The target was a carbonic anhydrase from Sordariomycetes.

Target sequence: MTSLKEHITKASERYSSTFKYGGMKSPPSRHFIFVTCMDARIDTHAAFGISVGDAHVIRNAGGSAADARRSIVISQQLLGTREVAIIKHTKCGMDGLPNEAVHATVLKNLGIEAIGELKARNMIDFLPVGGGIAKGVEDDVQLLRASSLIPSDIEITGWIYDVDSGATTRVV

Starting minibinder sequence: GVSDDFDFKGKSKEQFVLRILDIFYKEGLKKFFLSEDNPYKPLAQEFAELLVEEYNKQNPDNPITVEEFLDLVRKQ

Predicted complex (target, then binder):
Amino acid sequence: MTSLKEHITKASERYSSTFKYGGMKSPPSRHFIFVTCMDARIDTHAAFGISVGDAHVIRNAGGSAADARRSIVISQQLLGTREVAIIKHTKCGMDGLPNEAVHATVLKNLGIEAIGELKARNMIDFLPVGGGIAKGVEDDVQLLRASSLIPSDIEITGWIYDVDSGATTRVV
Amino acid sequence: GVSDDFDFKGKSKEQFVLRILDIFYKEGLKKFFLSEDNPYKPLAQEFAELLVEEYNKQNPDNPITVEEFLDLVRKQ
């Protein structure tokens, strides 16, 4: 198996040899920001129809708006995005995952000092999706709409990506 | 390092359980440990065992069993 450092080195040689995107400006040209899950089955560019330079794409466990909030503020206030899409997915490992299952696993694999660090850094809440994926999307959109950190005239929509069909369906 | 939150030396079994419930989400922990339909039941048992093991390392002369731990959680 090729190591990650060897993988990156080879990929970079191939990618840079025909690179055509030099000189692009930093702000996303479509003024879009996506918040979606880090799940490896999601190809965000192909699935959401975006190209290099079009949008910010924020990825985390569960496609959590709360976990993305700092990045959304930077994206909107410094880099000009004005449309937010929250996209969660079917068969999501964060759906119905109790915080306590994460706590148990961390204690088991990493020991008491690691679980103590979660507490010390205010990381006890792993932001699981409760009540099903559709409700999770609705809750995240509402969290942003209710936040004073997000301008009231920003368009915010919520979606579910089906990992088995590749379809993205609007929830809110 | 590990804060005073995980210093159980000299604490009673009840004080230990109350500290665990205070460190984590009390209602979530009670559900995780005590619900009959918890799909993570084996992991919950293991979590209780690991917590008890840590208390017992710090209090070898007054050990708590997993059954005692769970009974005290139930009472809270």

Nothing was measured here: all structures and outcomes were computed predictions.

In simulations of the complex, the variant carrying I23D and F32Y bound far less favorably than the starting design, which served as the baseline. Binder Ile23, in helix 2, had only grazed target Lys119 and Ile124, while binder Phe32, in helix 3, had rested against target Pro98, Glu100 and Ala101. The variant could not be placed reliably. Partly burying a new carboxylate or hydroxyl may have been costly.

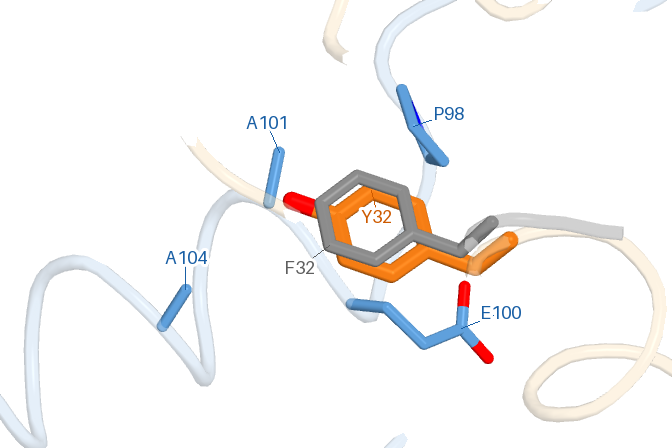
F32Y is shown with the old side chain in gray, the new one in orange, and target Pro98, Glu100, Ala101 and Ala104 in blue. Only one of the repeated predictions is pictured each time, with dashes for its possible hydrogen bonds; a bond that most other predictions lack is treated as absent in the text.

Swapping in L43F and L51A was predicted to leave a much weaker binder. In binder helix 4, Leu43 had covered target Ala101 and Ala104, and Leu51 had met target Leu107. No dependable pose emerged. A ring may have crowded the alanines, or the shortened side chain may have left a gap.

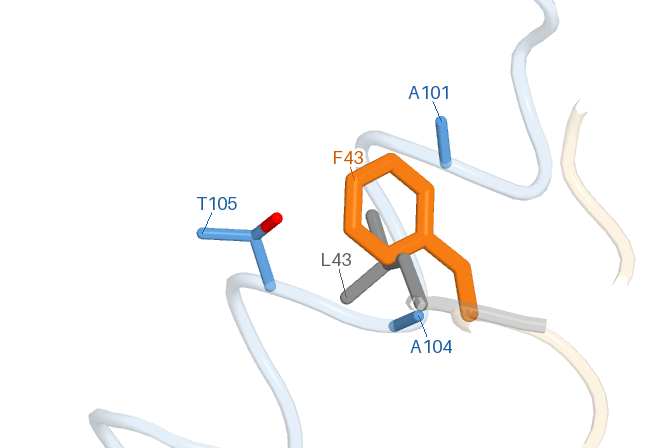
L43F is shown with target Ala101, Ala104 and Thr105.

After Y40Q and E54K, the modelled interface was plausibly far less stable. Binder Tyr40, in a loop, had lain across target Leu97, Pro98 and Ala101, whereas glutamine only brushed Leu97 and Ala101. Binder Lys54, in helix 4, kept the glutamate's contact with target Ile112, but binder Phe24 lost target Ile124. Thinner packing was one possible cause, and the charge reversal another.

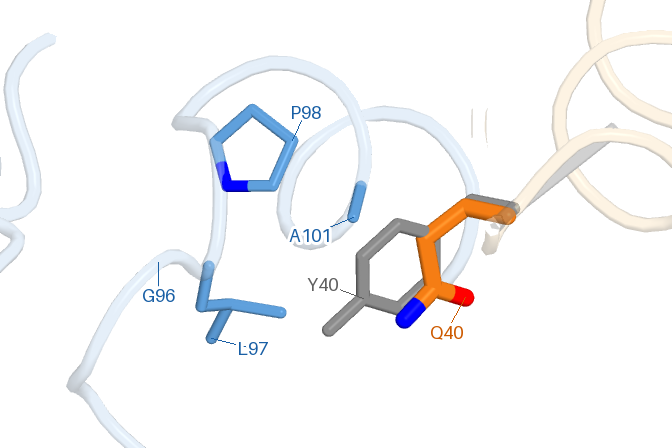
Y40Q is shown with target Gly96, Leu97, Pro98 and Ala101.

In the variant with L29K and E46K, predicted recognition of the target was much poorer. Binder Leu29, in helix 3, had leaned on target Glu100, and binder Glu46, in helix 4, had formed a salt bridge with target Lys108. The new complex was too uncertain to read, but lysine at position 46 would presumably have turned that attraction into repulsion.

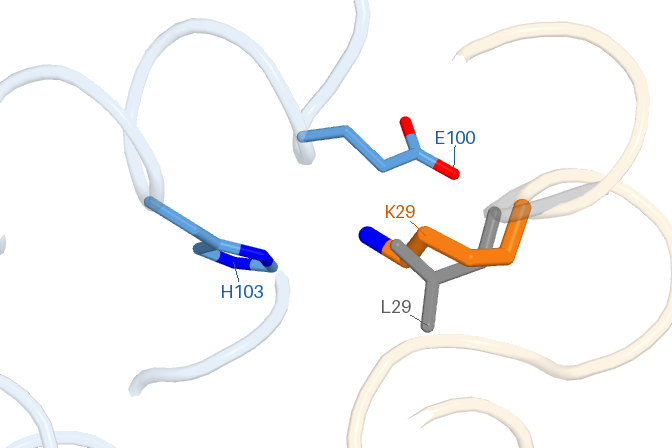
L29K is shown with target Glu100 and His103.

The computed effect of Y40F, F47L and L50Y on binding was strongly unfavorable. In binder helix 4, Phe47 had sat against target His103, Ala104 and Leu107, and Leu50 against target Leu107 and Lys108. The substitutions removed one ring from this helix, added another, and took the hydroxyl off binder Tyr40. A spoiled fit was plausible, though no trustworthy pose was available to show it.

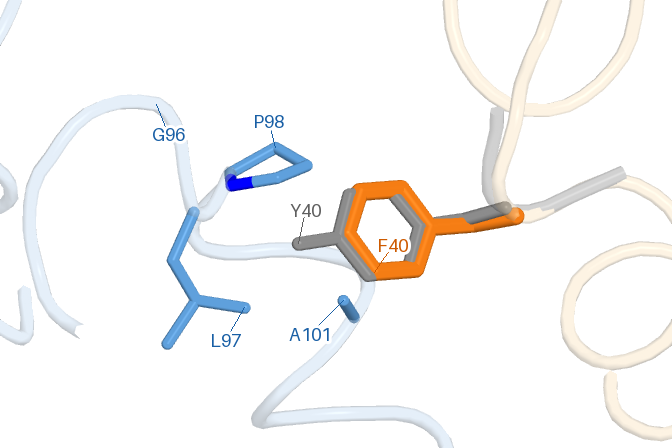
Y40F is shown with target Gly96, Leu97, Pro98 and Ala101.

Once I23L and L29F were introduced, predicted binding became much weaker. Binder Leu23 met target Lys119 more fully than isoleucine had, but Phe29 only skimmed target Glu100, where leucine had made firm contact. Binder Phe24 also lost target Ile124, and binder Tyr25 lost target Asp125. Both substitutions preserved hydrophobicity, which suggested that side-chain shape mattered here.

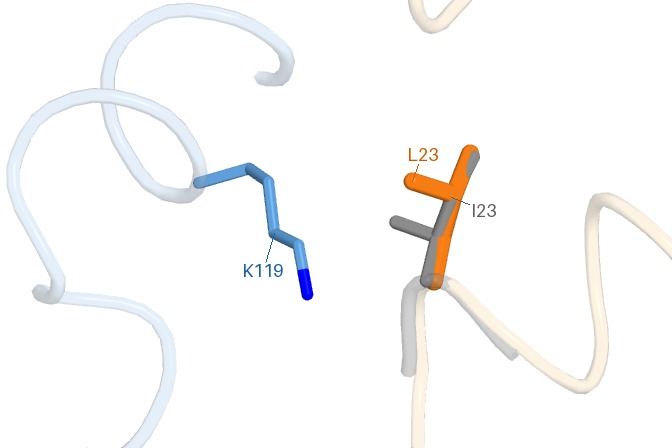
I23L is shown with target Lys119.

In the simulated complex, the variant with F32R and F47I bound far less favorably than the baseline. It gave up the binder rings that had covered target Pro98, Glu100 and Ala101 (Phe32) and His103, Ala104 and Leu107 (Phe47), and its position on the target was unresolved. A flexible cation and a smaller, branched side chain were probably poor replacements for those broad nonpolar faces.

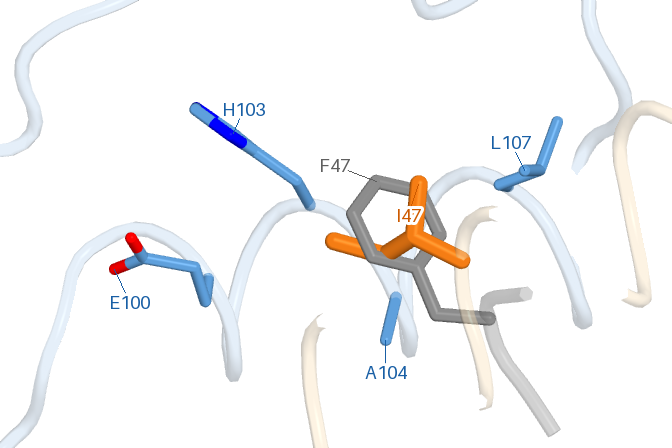
F47I is shown with target Glu100, His103, Ala104 and Leu107.

Swapping in Y25N, F32Y and L51I gave a binder expected to be much weaker. Binder Tyr25, in the loop after helix 2, had lain against target Ile124 and Asp125, while asparagine merely grazed target Glu100. Binder Tyr32 kept the phenylalanine's partners, and Ile51 scarcely reached target Leu107. Looser packing or the added hydroxyl could have been responsible.

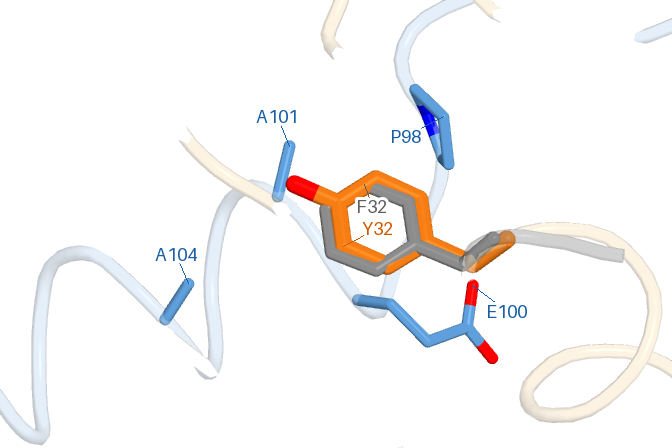
F32Y is shown with target Pro98, Glu100, Ala101 and Ala104.

After D5Y and F6M, the modelled interface was plausibly more stable. In binder helix 1, Asp5 had hardly reached target Lys119, whereas tyrosine settled against both Lys119 and Ala120. Binder Met6 retained the phenylalanine's contacts with target Ile112, Ile115 and Gly116, and the backbones of binder Asp22 and Ile23 gained hydrogen bonds to target Lys119. The ring may have steadied the lysine's long hydrocarbon stem and so positioned its amino group, although neither substitution was tested alone. Both were carried into the new baseline.

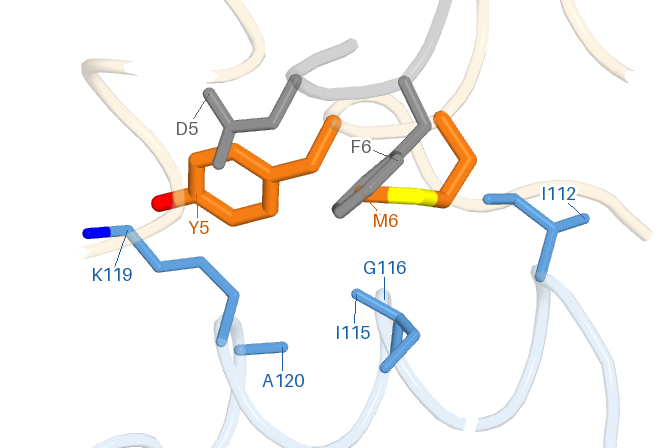
F6M and D5Y are shown with target Ile112, Ile115, Gly116, Lys119 and Ala120.

In the variant with V2P and Y40R, predicted recognition was about the same, and the baseline was kept. In binder helix 1, a glancing contact from Val2 to target Glu113 gave way to equally light ones from proline to target Gly116 and Ala120. Binder Arg40 lost the tyrosine's contact with target Ala101, but still lay along Leu97 and Pro98 and hydrogen-bonded to the backbone of Gly96. That bond, or the proline, may have offset the loss.

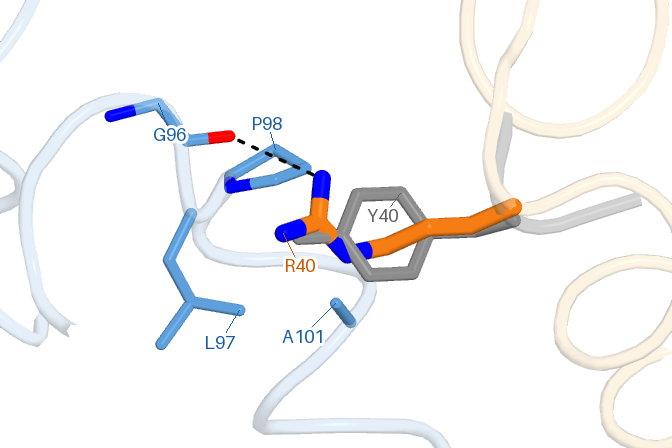
Y40R is shown with target Gly96, Leu97, Pro98 and Ala101.

For D22Q, I23P and E46K, the computed effect on binding was heavily unfavorable. The backbones of binder Asp22 and Ile23 had held target Lys119, and binder Glu46 had paired with target Lys108. No convincing arrangement was found for the variant. Proline may have distorted helix 2 and its hydrogen bonds, while E46K again removed the acidic half of the salt bridge.

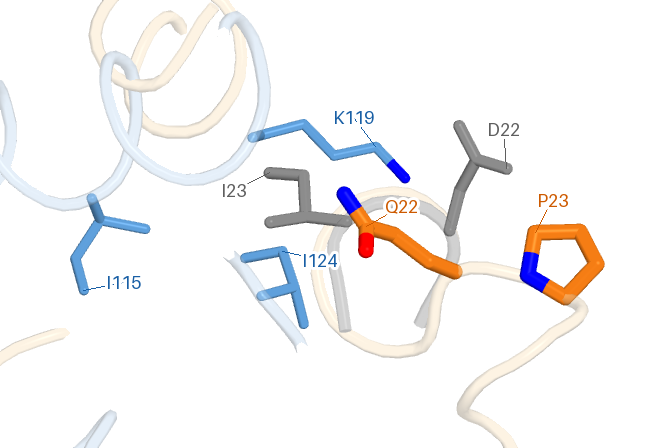
I23P and D22Q are shown with target Ile115, Lys119 and Ile124, with the variant laid onto the earlier design's pose.

Once M6Q, L43Q and E54F were introduced, the binder became far weaker in the prediction. Binder Gln6 kept target Ile112 but lost Ile115 and Gly116, and Gln43 retained only a faint contact with target Ala104. Binder Phe54 still met target Ile112. Elsewhere, binder Tyr5 shifted from target Ala120 to Gly116, and Ile23 no longer rested against target Lys119. Polar amides probably suited these nonpolar patches less well than methionine and leucine had.

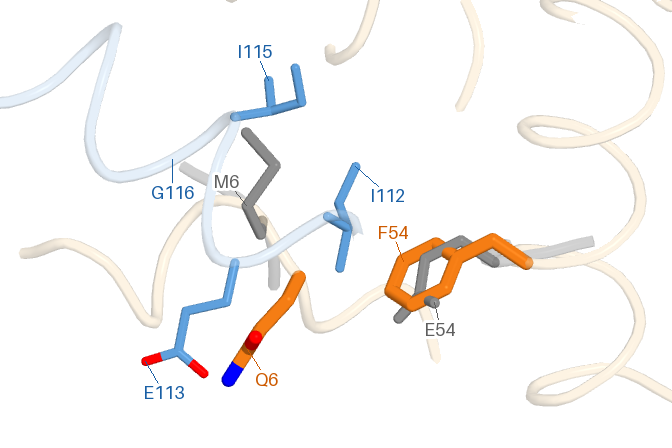
M6Q and E54F are shown with target Ile112, Glu113, Ile115 and Gly116.

In simulations, the variant with Y5W, L43H and L51A bound much less favorably than the baseline. Binder Tyr5 had covered target Lys119 and Ala120, while the two leucines had met target Ala101, Ala104 and Leu107. Without a reliable pose, the larger ring at position 5 could not be judged. A polar histidine and a short alanine may have eroded the hydrophobic face of helix 4.

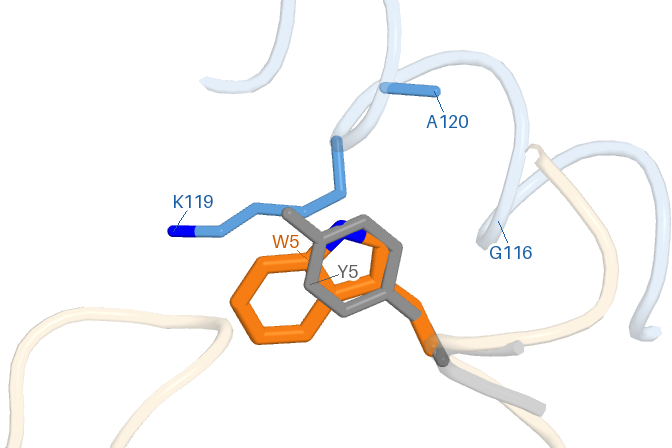
Y5W is shown with target Gly116, Lys119 and Ala120.

Swapping in F32W and L50Y was predicted to weaken binding greatly. Both new side chains kept their predecessors' partners: target Pro98, Glu100 and Ala101 for Trp32, and target Leu107 and Lys108 for Tyr50. However, binder Ile23 lost its backbone hydrogen bond to target Lys119, binder Tyr40 lost target Leu97, and binder Glu46 lost its packing against target Lys108. The extra bulk may have wedged the surfaces apart.

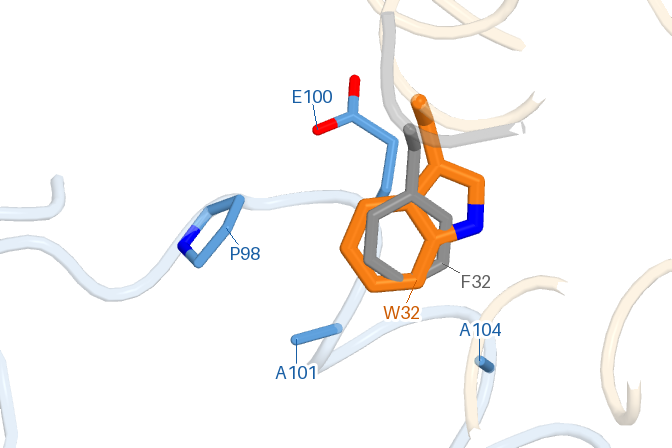
F32W is shown with target Pro98, Glu100, Ala101 and Ala104.

After F24I, G28N and L29V, the computed interface was plausibly much less stable. Binder Phe24, in helix 2, had spanned target His103, Ile115 and Ile124, whereas isoleucine met Glu100 and His103. In binder helix 3, Asn28 only brushed target Glu100, as glycine had, and Val29 reached it less well than leucine. The backbone hydrogen bonds to target Lys119 vanished, as did binder Tyr25's contact with target Ile124. The ring may have anchored this whole region.

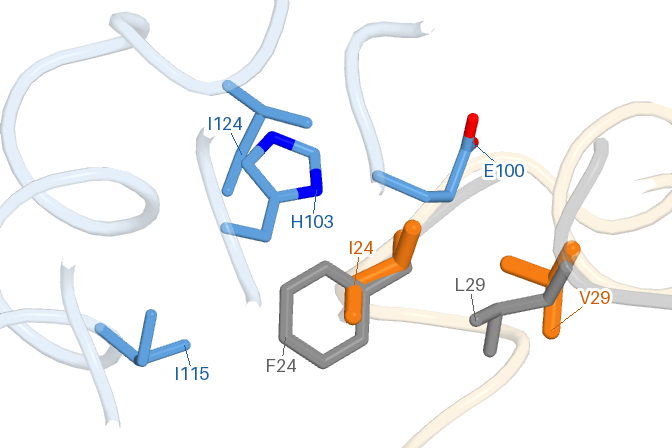
F24I and L29V are shown with target Glu100, His103, Ile115 and Ile124.

In the variant with V2P, K11L and Y25S, predicted recognition of the target was better, and all three substitutions entered the baseline. Binder Pro2 sat against target Ala120, where valine had only grazed Glu113. Binder loop position 11 had no lasting target contact as lysine or leucine. Binder Ser25 gave up target Ile124 and Asp125 for a light touch on Glu100, so the tyrosine was dispensable in this setting. Proline's packing may have helped, but V2P had brought no gain alongside Y40R, and the contacts did not fully explain the improvement.

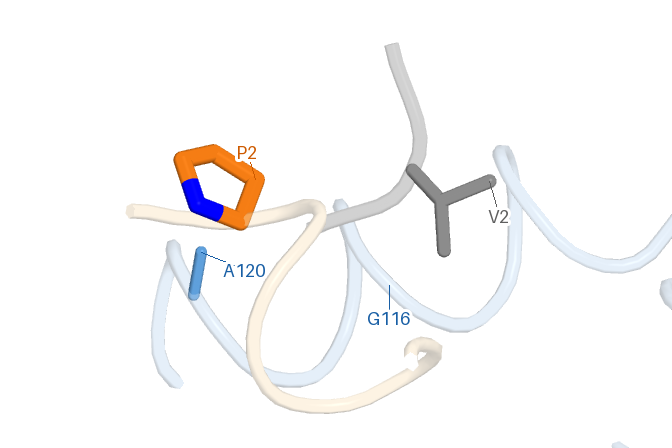
V2P is shown with target Gly116 and Ala120, with the old binder laid onto the new pose.

That variant was the best design overall. It carried V2P, D5Y, F6M, K11L and Y25S, and its interface was predicted with confidence.

Final sequence: GPSDYMDFKGLSKEQFVLRILDIFSKEGLKKFFLSEDNPYKPLAQEFAELLVEEYNKQNPDNPITVEEFLDLVRKQ

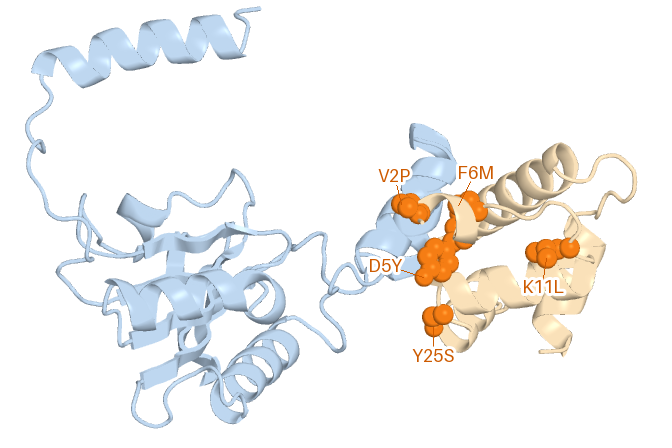
The whole final complex is shown with the target in pale blue, the binder in pale orange, and the side chains that differ from the start as orange spheres.

The predictions favored a closely fitted hydrophobic surface over target Leu97 to Lys108: phenylalanine at binder positions 32 and 47, leucine at 29, 43, 50 and 51, and glutamate at 46 to pair with target Lys108. Binder position 40 suited a side chain able to lie along target Leu97 and Pro98, either tyrosine or, alongside V2P, arginine. Toward target Ile112 to Ile124, they favored binder Phe24, a sizeable nonpolar residue such as methionine at 6, tyrosine at 5 against target Lys119, and proline at 2 against target Ala120. The backbone at binder positions 22 and 23 was best left positioned to hydrogen-bond with target Lys119, and binder Glu54 stayed beside target Ile112.

They disfavored variants that put polar groups into the hydrophobic face, enlarged or trimmed its side chains, reversed the charge at binder position 46, or placed proline in helix 2. Because every variant combined substitutions, each of these single-position preferences remained an inference.